Single mutations in a nanobody modelled against a Bacteroidota HMA domain protein

The nanobody covered a mostly helical surface on an HMA domain-containing protein from a Bacteroidota bacterium. Small and aliphatic side chains formed one part of this surface, and charged residues, cysteines and a proline lay alongside. All structures and outcomes here are model predictions, and experiments might show different effects on binding.

Target sequence: MKNKIIIIALLFSGFTSAFTNKSFASVIGGKEKAVIQTSAMCGECQEKIEGAVKILDGIKSVDLNLDNKKLTVVFNPTLISLAQIKTAISAVGYDADEVKANGEAYNNLPKCCKKDGHE

Starting nanobody sequence: QVQLVESGGALVQPGGSLRLSCAASGFDLRYAIVRWYRQAPGKEREWVAGMIVLPGQTSYEDSVKGRFTISRDDARNTVYLQMNSLKPEDTAVYYCNVQPFREYWGQGTQVTVSS

Backbone model:
């Protein structure tokens, strides 16, 4: 939820109401940032993981860093959970922290995206 | 040798319905990210709907929510877009986009909503 100003609160004090709304919205309906360790190995892995997460309702932004394979995601926790985000990454064939890749999706990745092909 | 063939575009009156199909060959759609885009005359191509293989893992552009439904038939390796309550502003060429690993585009099917 964005930092919307409640018009009624303007009558008492913008500072008090704004602080309360900002804190409350940030904790409950605002944005949450998470960093997820993935098994991405290449730019096309990055594109597939980011593509799968981007289409989920509640996602604000995604950025996968190929150097350390970490996905930074900003999302609205009232619309989607971190667990659902991890499940989407698993569904397209990649590990997401403790959530292991779906086996069939993983098997359908190119060799360069599998640990056997990399080792 | 990946191929996507869209079909089902037609001329329809406002309030009508159409079902678009995107038949894929050369890969298994079950593990792809599937999307529909559309491009109206003189406008940029815009995303309409997306799907990944998980329950409740569909998403829609706001103007089509409740009217359009993306789905798939694994046995036919085909993606569908069911379009209900069509409006003149839905007039566009509709494109299937799939990403088994890299993205592939169909050639499009024309939908025209007019009296």
């Amino acid at each position: 939820m964005k930092n919307k100003i409640i018009i009624i609160a303007l009558l008492f004090s913008g500072f008090t109401s704004a602080f309360t709304n900002k804190s409350f919205a940030s904790v409950i309906g605002g944005k949450e940032k998470a960093v997820i360790q993935t098994s991405a190995m290449c730019g096309e892995c990055q594109e597939k993981i980011e593509g799968a997460v981007k289409i989920l309702d509640g996602i604000k932004s995604v950025d996968l860093n190929l150097d350390n394979k970490k996905l930074t995601v900003v999302f609205n926790p009232t619309l989607i959970s971190l667990a659902q985000i991890k499940t989407a990454i698993s569904a397209v064939g990649y590990d997401a922290d403790e959530v292991k890749a779906n086996g069939e999706a993983y098997n359908n990745l190119p060799k360069c995206c599998k640990k056997d092909g990399h080792e | 040798q990946v191929q996507l063939v869209e079909s089902g575009g037609a001329l329809v009156q406002p309030g009508g319905s159409l079902r678009l199909s995107c038949a894929a060959s050369g890969f298994d759609l079950r593990y792809a990210i599937v999307r529909w885009y559309r491009q109206a005359p003189g406008k940029e191509r815009e995303w309409v709907a997306g799907m990944i293989v998980l329950p409740g893992q569909t998403s829609y552009e706001d103007s089509v929510k409740g009217r359009f439904t993306i789905s798939r038939d694994d046995a036919r390796n085909t993606v569908y877009l069911q379009m209900n309550s069509l409006k003149p502003e839905d007039t566009a060429v509709y494109y299937c986009n799939v990403q088994p690993f890299r993205e592939y585009w169909g050639q499009g099917t024309q939908v025209t909503v007019s009296s």

Residues are numbered sequentially along each chain, without an antibody numbering scheme. In the starting model, CDR1 of the binder reached target K48, G51 and A52 through I33, and target E104, A105 and N108 through Y31. CDR2 covered the nonpolar stretch formed by target A52, I55, L56, T87, A88 and A91, with binder S59 hydrogen bonding to target D57 and the backbone of target I55. CDR3 met target K48 and the area around target E44 and P110. Each candidate carried one mutation and was compared with the reference, meaning the best design up to that point.

Y31R, in CDR1, came out far behind the starting design in the prediction, and no reliable binding pose was found. The tyrosine had lain against target E104, A105 and N108, with a hydrogen bond to E104 and another from its backbone to target K48. Arginine could in principle pair with E104, but a flexible, charged chain was probably a poor substitute for the flat ring against this helix.

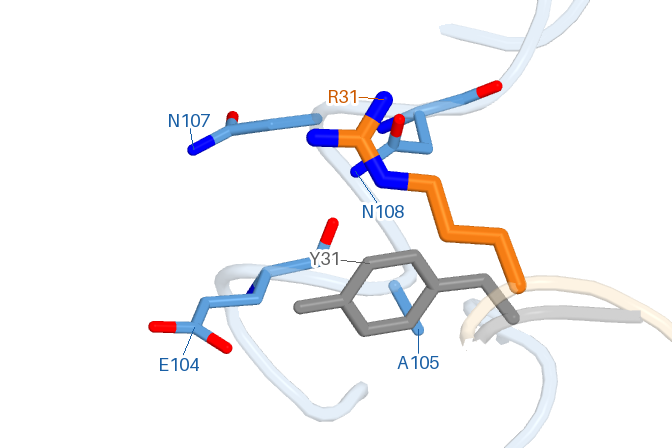
Y31R laid onto the reference pose near target E104, A105 and N108, with the old side chain in gray, the new one in orange and target residues in blue. The close-ups each come from a single predicted structure, whose polar contacts are dashed; the description keeps to bonds found in a majority of the models.

F101Y, in CDR3, left computed binding about where it was. The phenylalanine had contacted target E44, C45, P110 and C113, whereas tyrosine rested only on P110. The added hydroxyl was tolerated, although it found no hydrogen-bonding partner on the target.

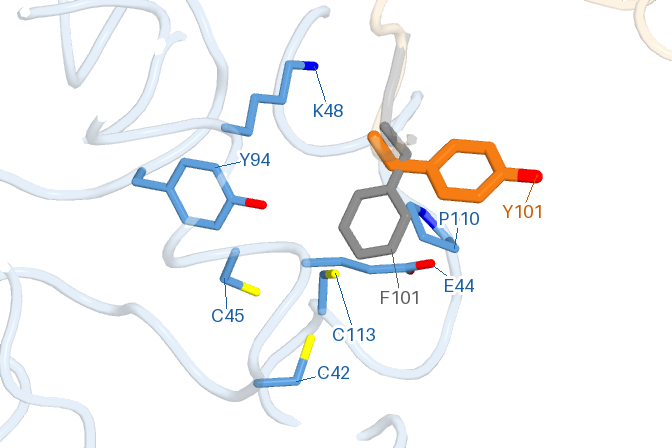
F101Y with target E44, C45, P110 and C113.

With L54I in CDR2, the prediction was essentially unchanged. Leucine had sat against target T87, A88 and A91, while isoleucine, which branches closer to the backbone, only grazed A91. This suggested that close packing by this residue contributed little.

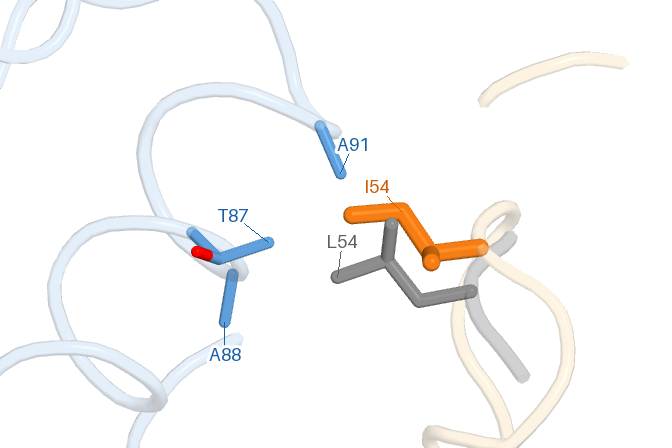
L54I beside target T87, A88 and A91.

Q99E, in CDR3, sent computed binding sharply down, and the candidate could not be placed reliably on the target. The glutamine had made only light contact with target E47 and K48. Glutamate has nearly the same shape, so the likely cause was its negative charge, whose repulsion by E47 may have outweighed any attraction to K48.

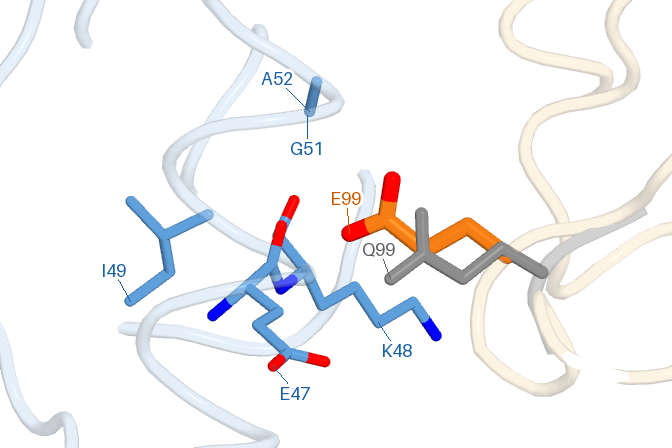
Q99E laid onto the reference pose near target E47 and K48.

F101L fell far behind in the prediction and gave no dependable pose. Leucine kept the hydrophobic character of the position, but perhaps its forked end fitted poorly where the ring had met target E44, C45, P110 and C113.

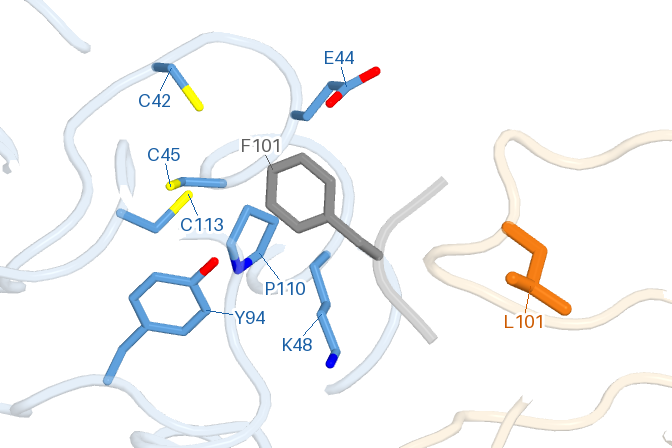
F101L laid onto the reference pose among target E44, C45, P110 and C113.

Computed binding dropped steeply with P100V, in CDR3, and the binder's placement became uncertain. The proline had hydrogen bonded to target K48 through its backbone. Valine has the same backbone carbonyl, so what it lacked was probably the proline ring, which restricts the loop and could hold that group in position.

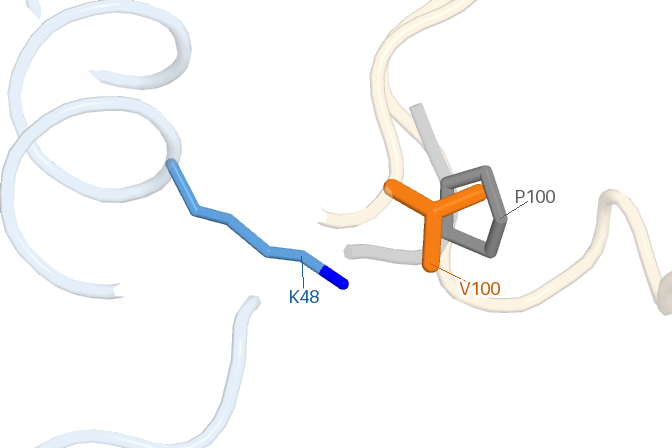
P100V next to target K48.

F101I came out roughly level with the reference in the prediction. Isoleucine retained the contacts with target E44 and P110 and gave up those with C45 and C113. An aromatic ring was therefore not essential, but the contacts did not explain why isoleucine was accepted when leucine was not.

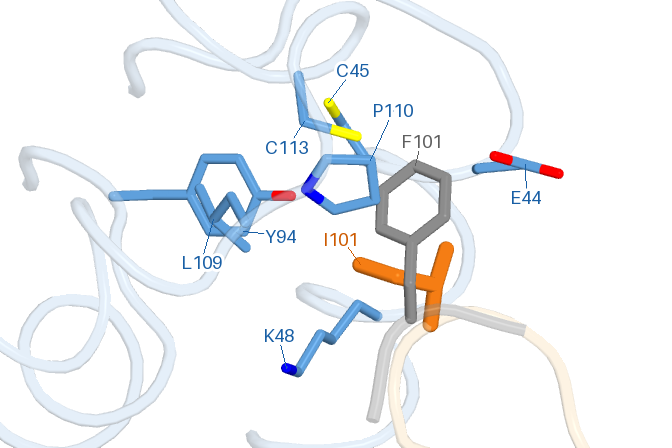
F101I with target E44, C45, P110 and C113.

L29V, in CDR1, came out far ahead in the prediction and became the reference. Neither leucine nor valine made lasting contact with the target, and the changes appeared elsewhere. Binder I33 gained contact with target I55, and binder V53 with target A91. Binder E103 also came close to target E47, a pairing of like charges that did not prevent the gain. The smaller side chain may have let CDR1 and its neighbours settle more closely onto the nonpolar surface.

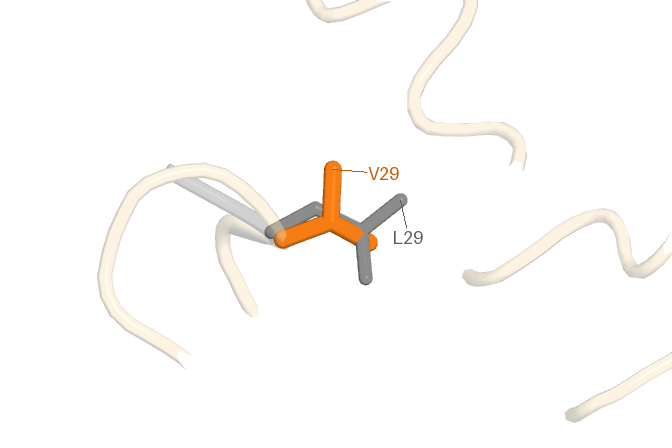
L29V, with no target residue close enough to be drawn.

A32N, tested on this new reference, lowered computed binding greatly and left no trustworthy pose. The alanine had no persistent target contact, so lost contacts could not account for the result. It sat between binder Y31 and I33, both interface residues, and a larger polar group may have disturbed their arrangement.

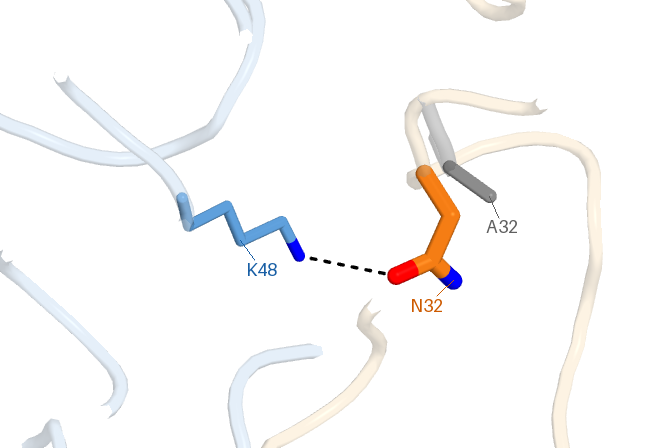
A32N near target K48.

P100V, repeated with V29 in place, again came out far behind in the prediction, with no reliable pose. The reference still had the backbone hydrogen bond from P100 to target K48, and the change in CDR1 had apparently not made the proline dispensable.

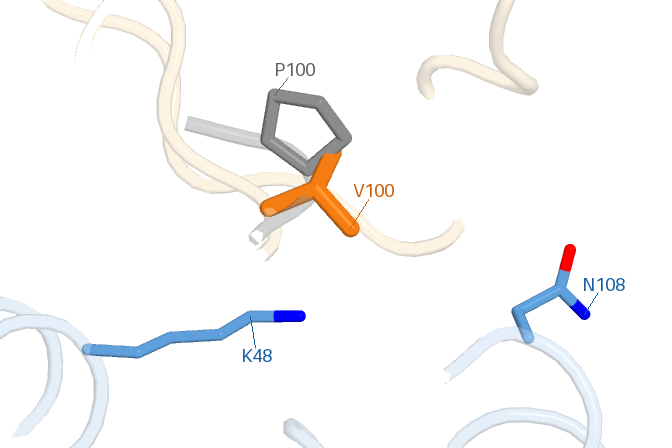
P100V laid onto the reference pose near target K48 and N108.

With F101G, computed binding went far down. In this reference the phenylalanine lay against target C42, E44, C45, P110 and C113, whereas glycine only brushed E44, K48 and P110. The binder shifted, its I33 and I52 lost contact with target I55, and its R102 lost a salt bridge to target E44. Removing the side chain and making the loop more flexible seemed to unsettle the wider interface.

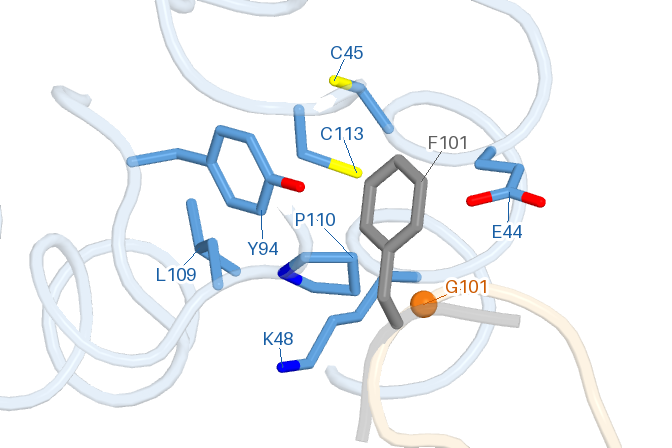
F101G with target E44, K48, P110 and C113.

I33V, in CDR1, trailed the reference by a wide margin in the prediction, and no convincing pose emerged. The isoleucine had spanned target K48, G51, A52 and I55. Glycine and alanine leave a low spot on a helix surface, and valine, one carbon shorter, may have been unable to fill it.

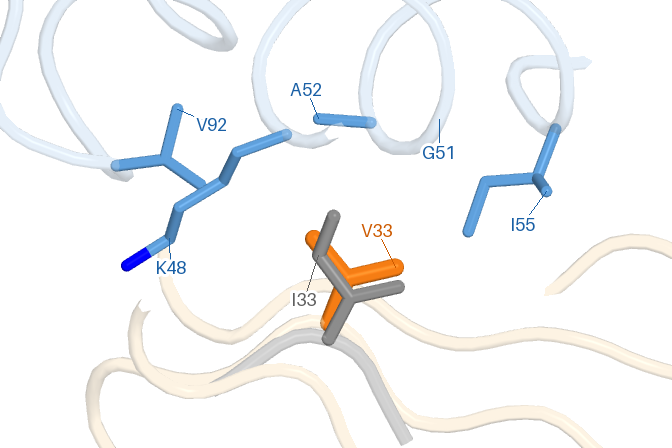
I33V facing target K48, G51, A52 and I55.

P100L also reduced computed binding heavily, without a dependable placement on the target. Like valine, leucine offered no ring to constrain the backbone that had bonded to target K48, and its extra bulk did not compensate.

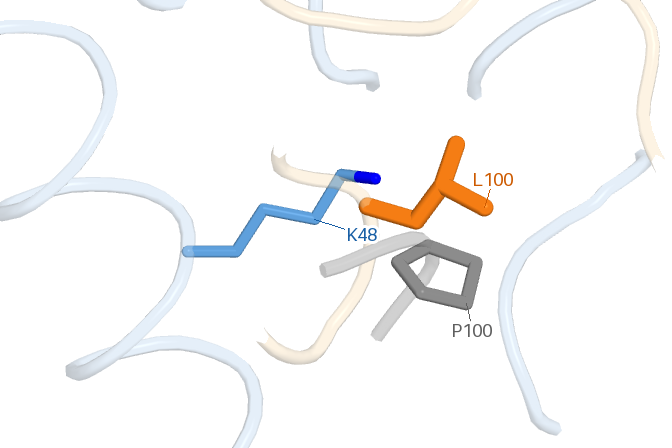
P100L beside target K48.

Q57I, in CDR2, raised computed binding and was carried forward with L29V. The glutamine had rested on target L56, which the isoleucine only skimmed, so tighter packing at this position was an unlikely explanation. Instead the binder shifted: its I33 reached target V92 and its P55 reached target A91, while its V53 left target A91 and its L54 left target T87 and A88. The gain plausibly came from this reseating on the nonpolar surface.

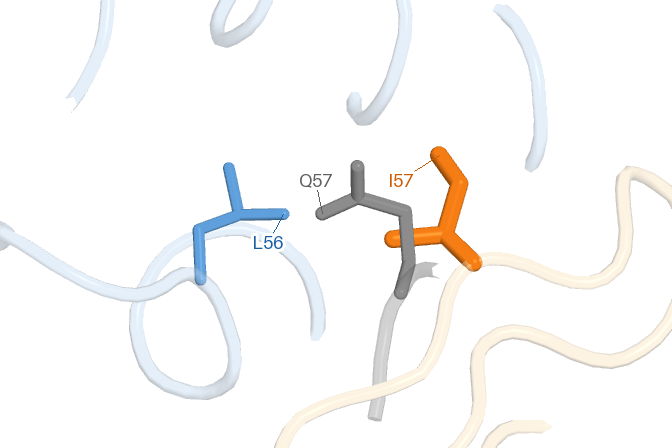
Q57I next to target L56.

P100L, tried on the L29V/Q57I reference, came out behind in the prediction, though by less than before. This time the complex held a pose, and leucine kept the backbone hydrogen bond to target K48. That bond alone therefore did not account for the advantage of proline, consistent with a role in shaping the loop.

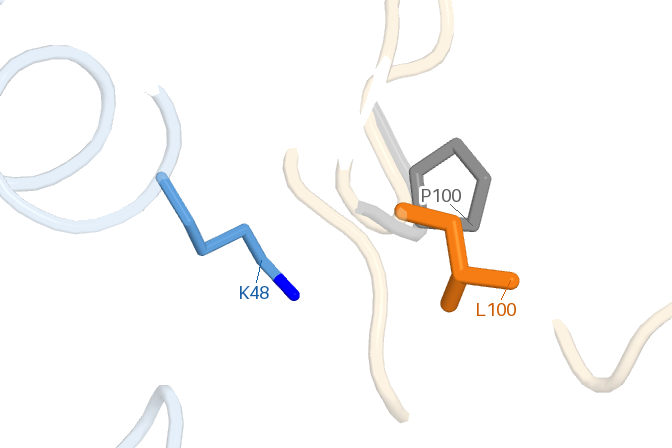
P100L with target K48.

Computed binding went up with P55N, in CDR2, which joined L29V and Q57I in the reference. Asparagine contacted target A91 as the proline had, and binder S59 lost its hydrogen bond to target D57. These contacts did not explain the gain, although a less constrained backbone may have suited the CDR2 turn.

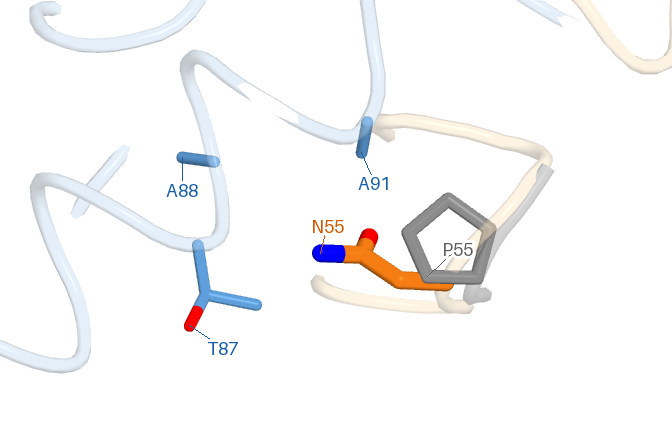
P55N near target T87, A88 and A91.

Q99N came out behind in the prediction. The glutamine had lightly touched target E47 and K48, while the shorter asparagine reached only K48, and the salt bridge from binder R102 to target E44 disappeared. Together with Q99E, this suggested that both the length and the neutrality of glutamine helped to position CDR3.

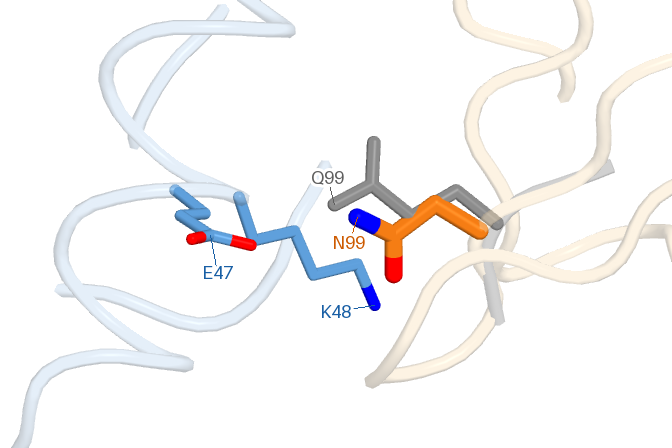
Q99N near target E47 and K48.

The best design overall was L29V/P55N/Q57I. It came out far ahead of the starting nanobody in the prediction, with a confidently modelled interface.

Final nanobody sequence: QVQLVESGGALVQPGGSLRLSCAASGFDVRYAIVRWYRQAPGKEREWVAGMIVLNGITSYEDSVKGRFTISRDDARNTVYLQMNSLKPEDTAVYYCNVQPFREYWGQGTQVTVSS

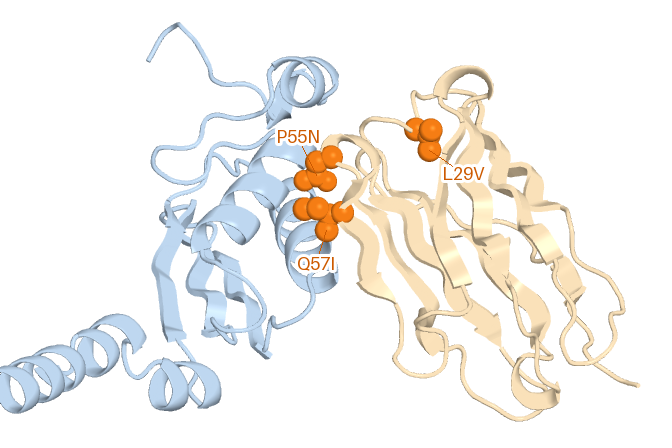
The final complex, with the target in pale blue, the binder in pale orange and the side chains that differ from the start as orange spheres.

On this target, the predictions favored a binder with I33 filling the space over target K48, G51, A52, I55 and V92, and Y31 lying along target E104, A105 and N108 while hydrogen bonding to E104. Target K48 received backbone hydrogen bonds from binder Y31 and P100, and proline was preferred at 100 on every background tested. Binder position 101 needed a side chain that fitted against target P110, with phenylalanine, tyrosine and isoleucine performing alike. Beside it, binder R102 paired with target E44, and glutamine was preferred at binder position 99.

CDR2 was more adaptable in the predictions. Binder I52 covered target A52 and A88, and S59 bonded to the backbone of target I55, while position 54 accepted leucine or isoleucine. Asparagine at 55 and isoleucine at 57 were favored, as was valine at 29 in CDR1, all apparently through indirect effects. The changes to avoid in the binder were arginine at 31, asparagine at 32, valine at 33, glutamate or asparagine at 99, valine or leucine at 100, and leucine or glycine at 101.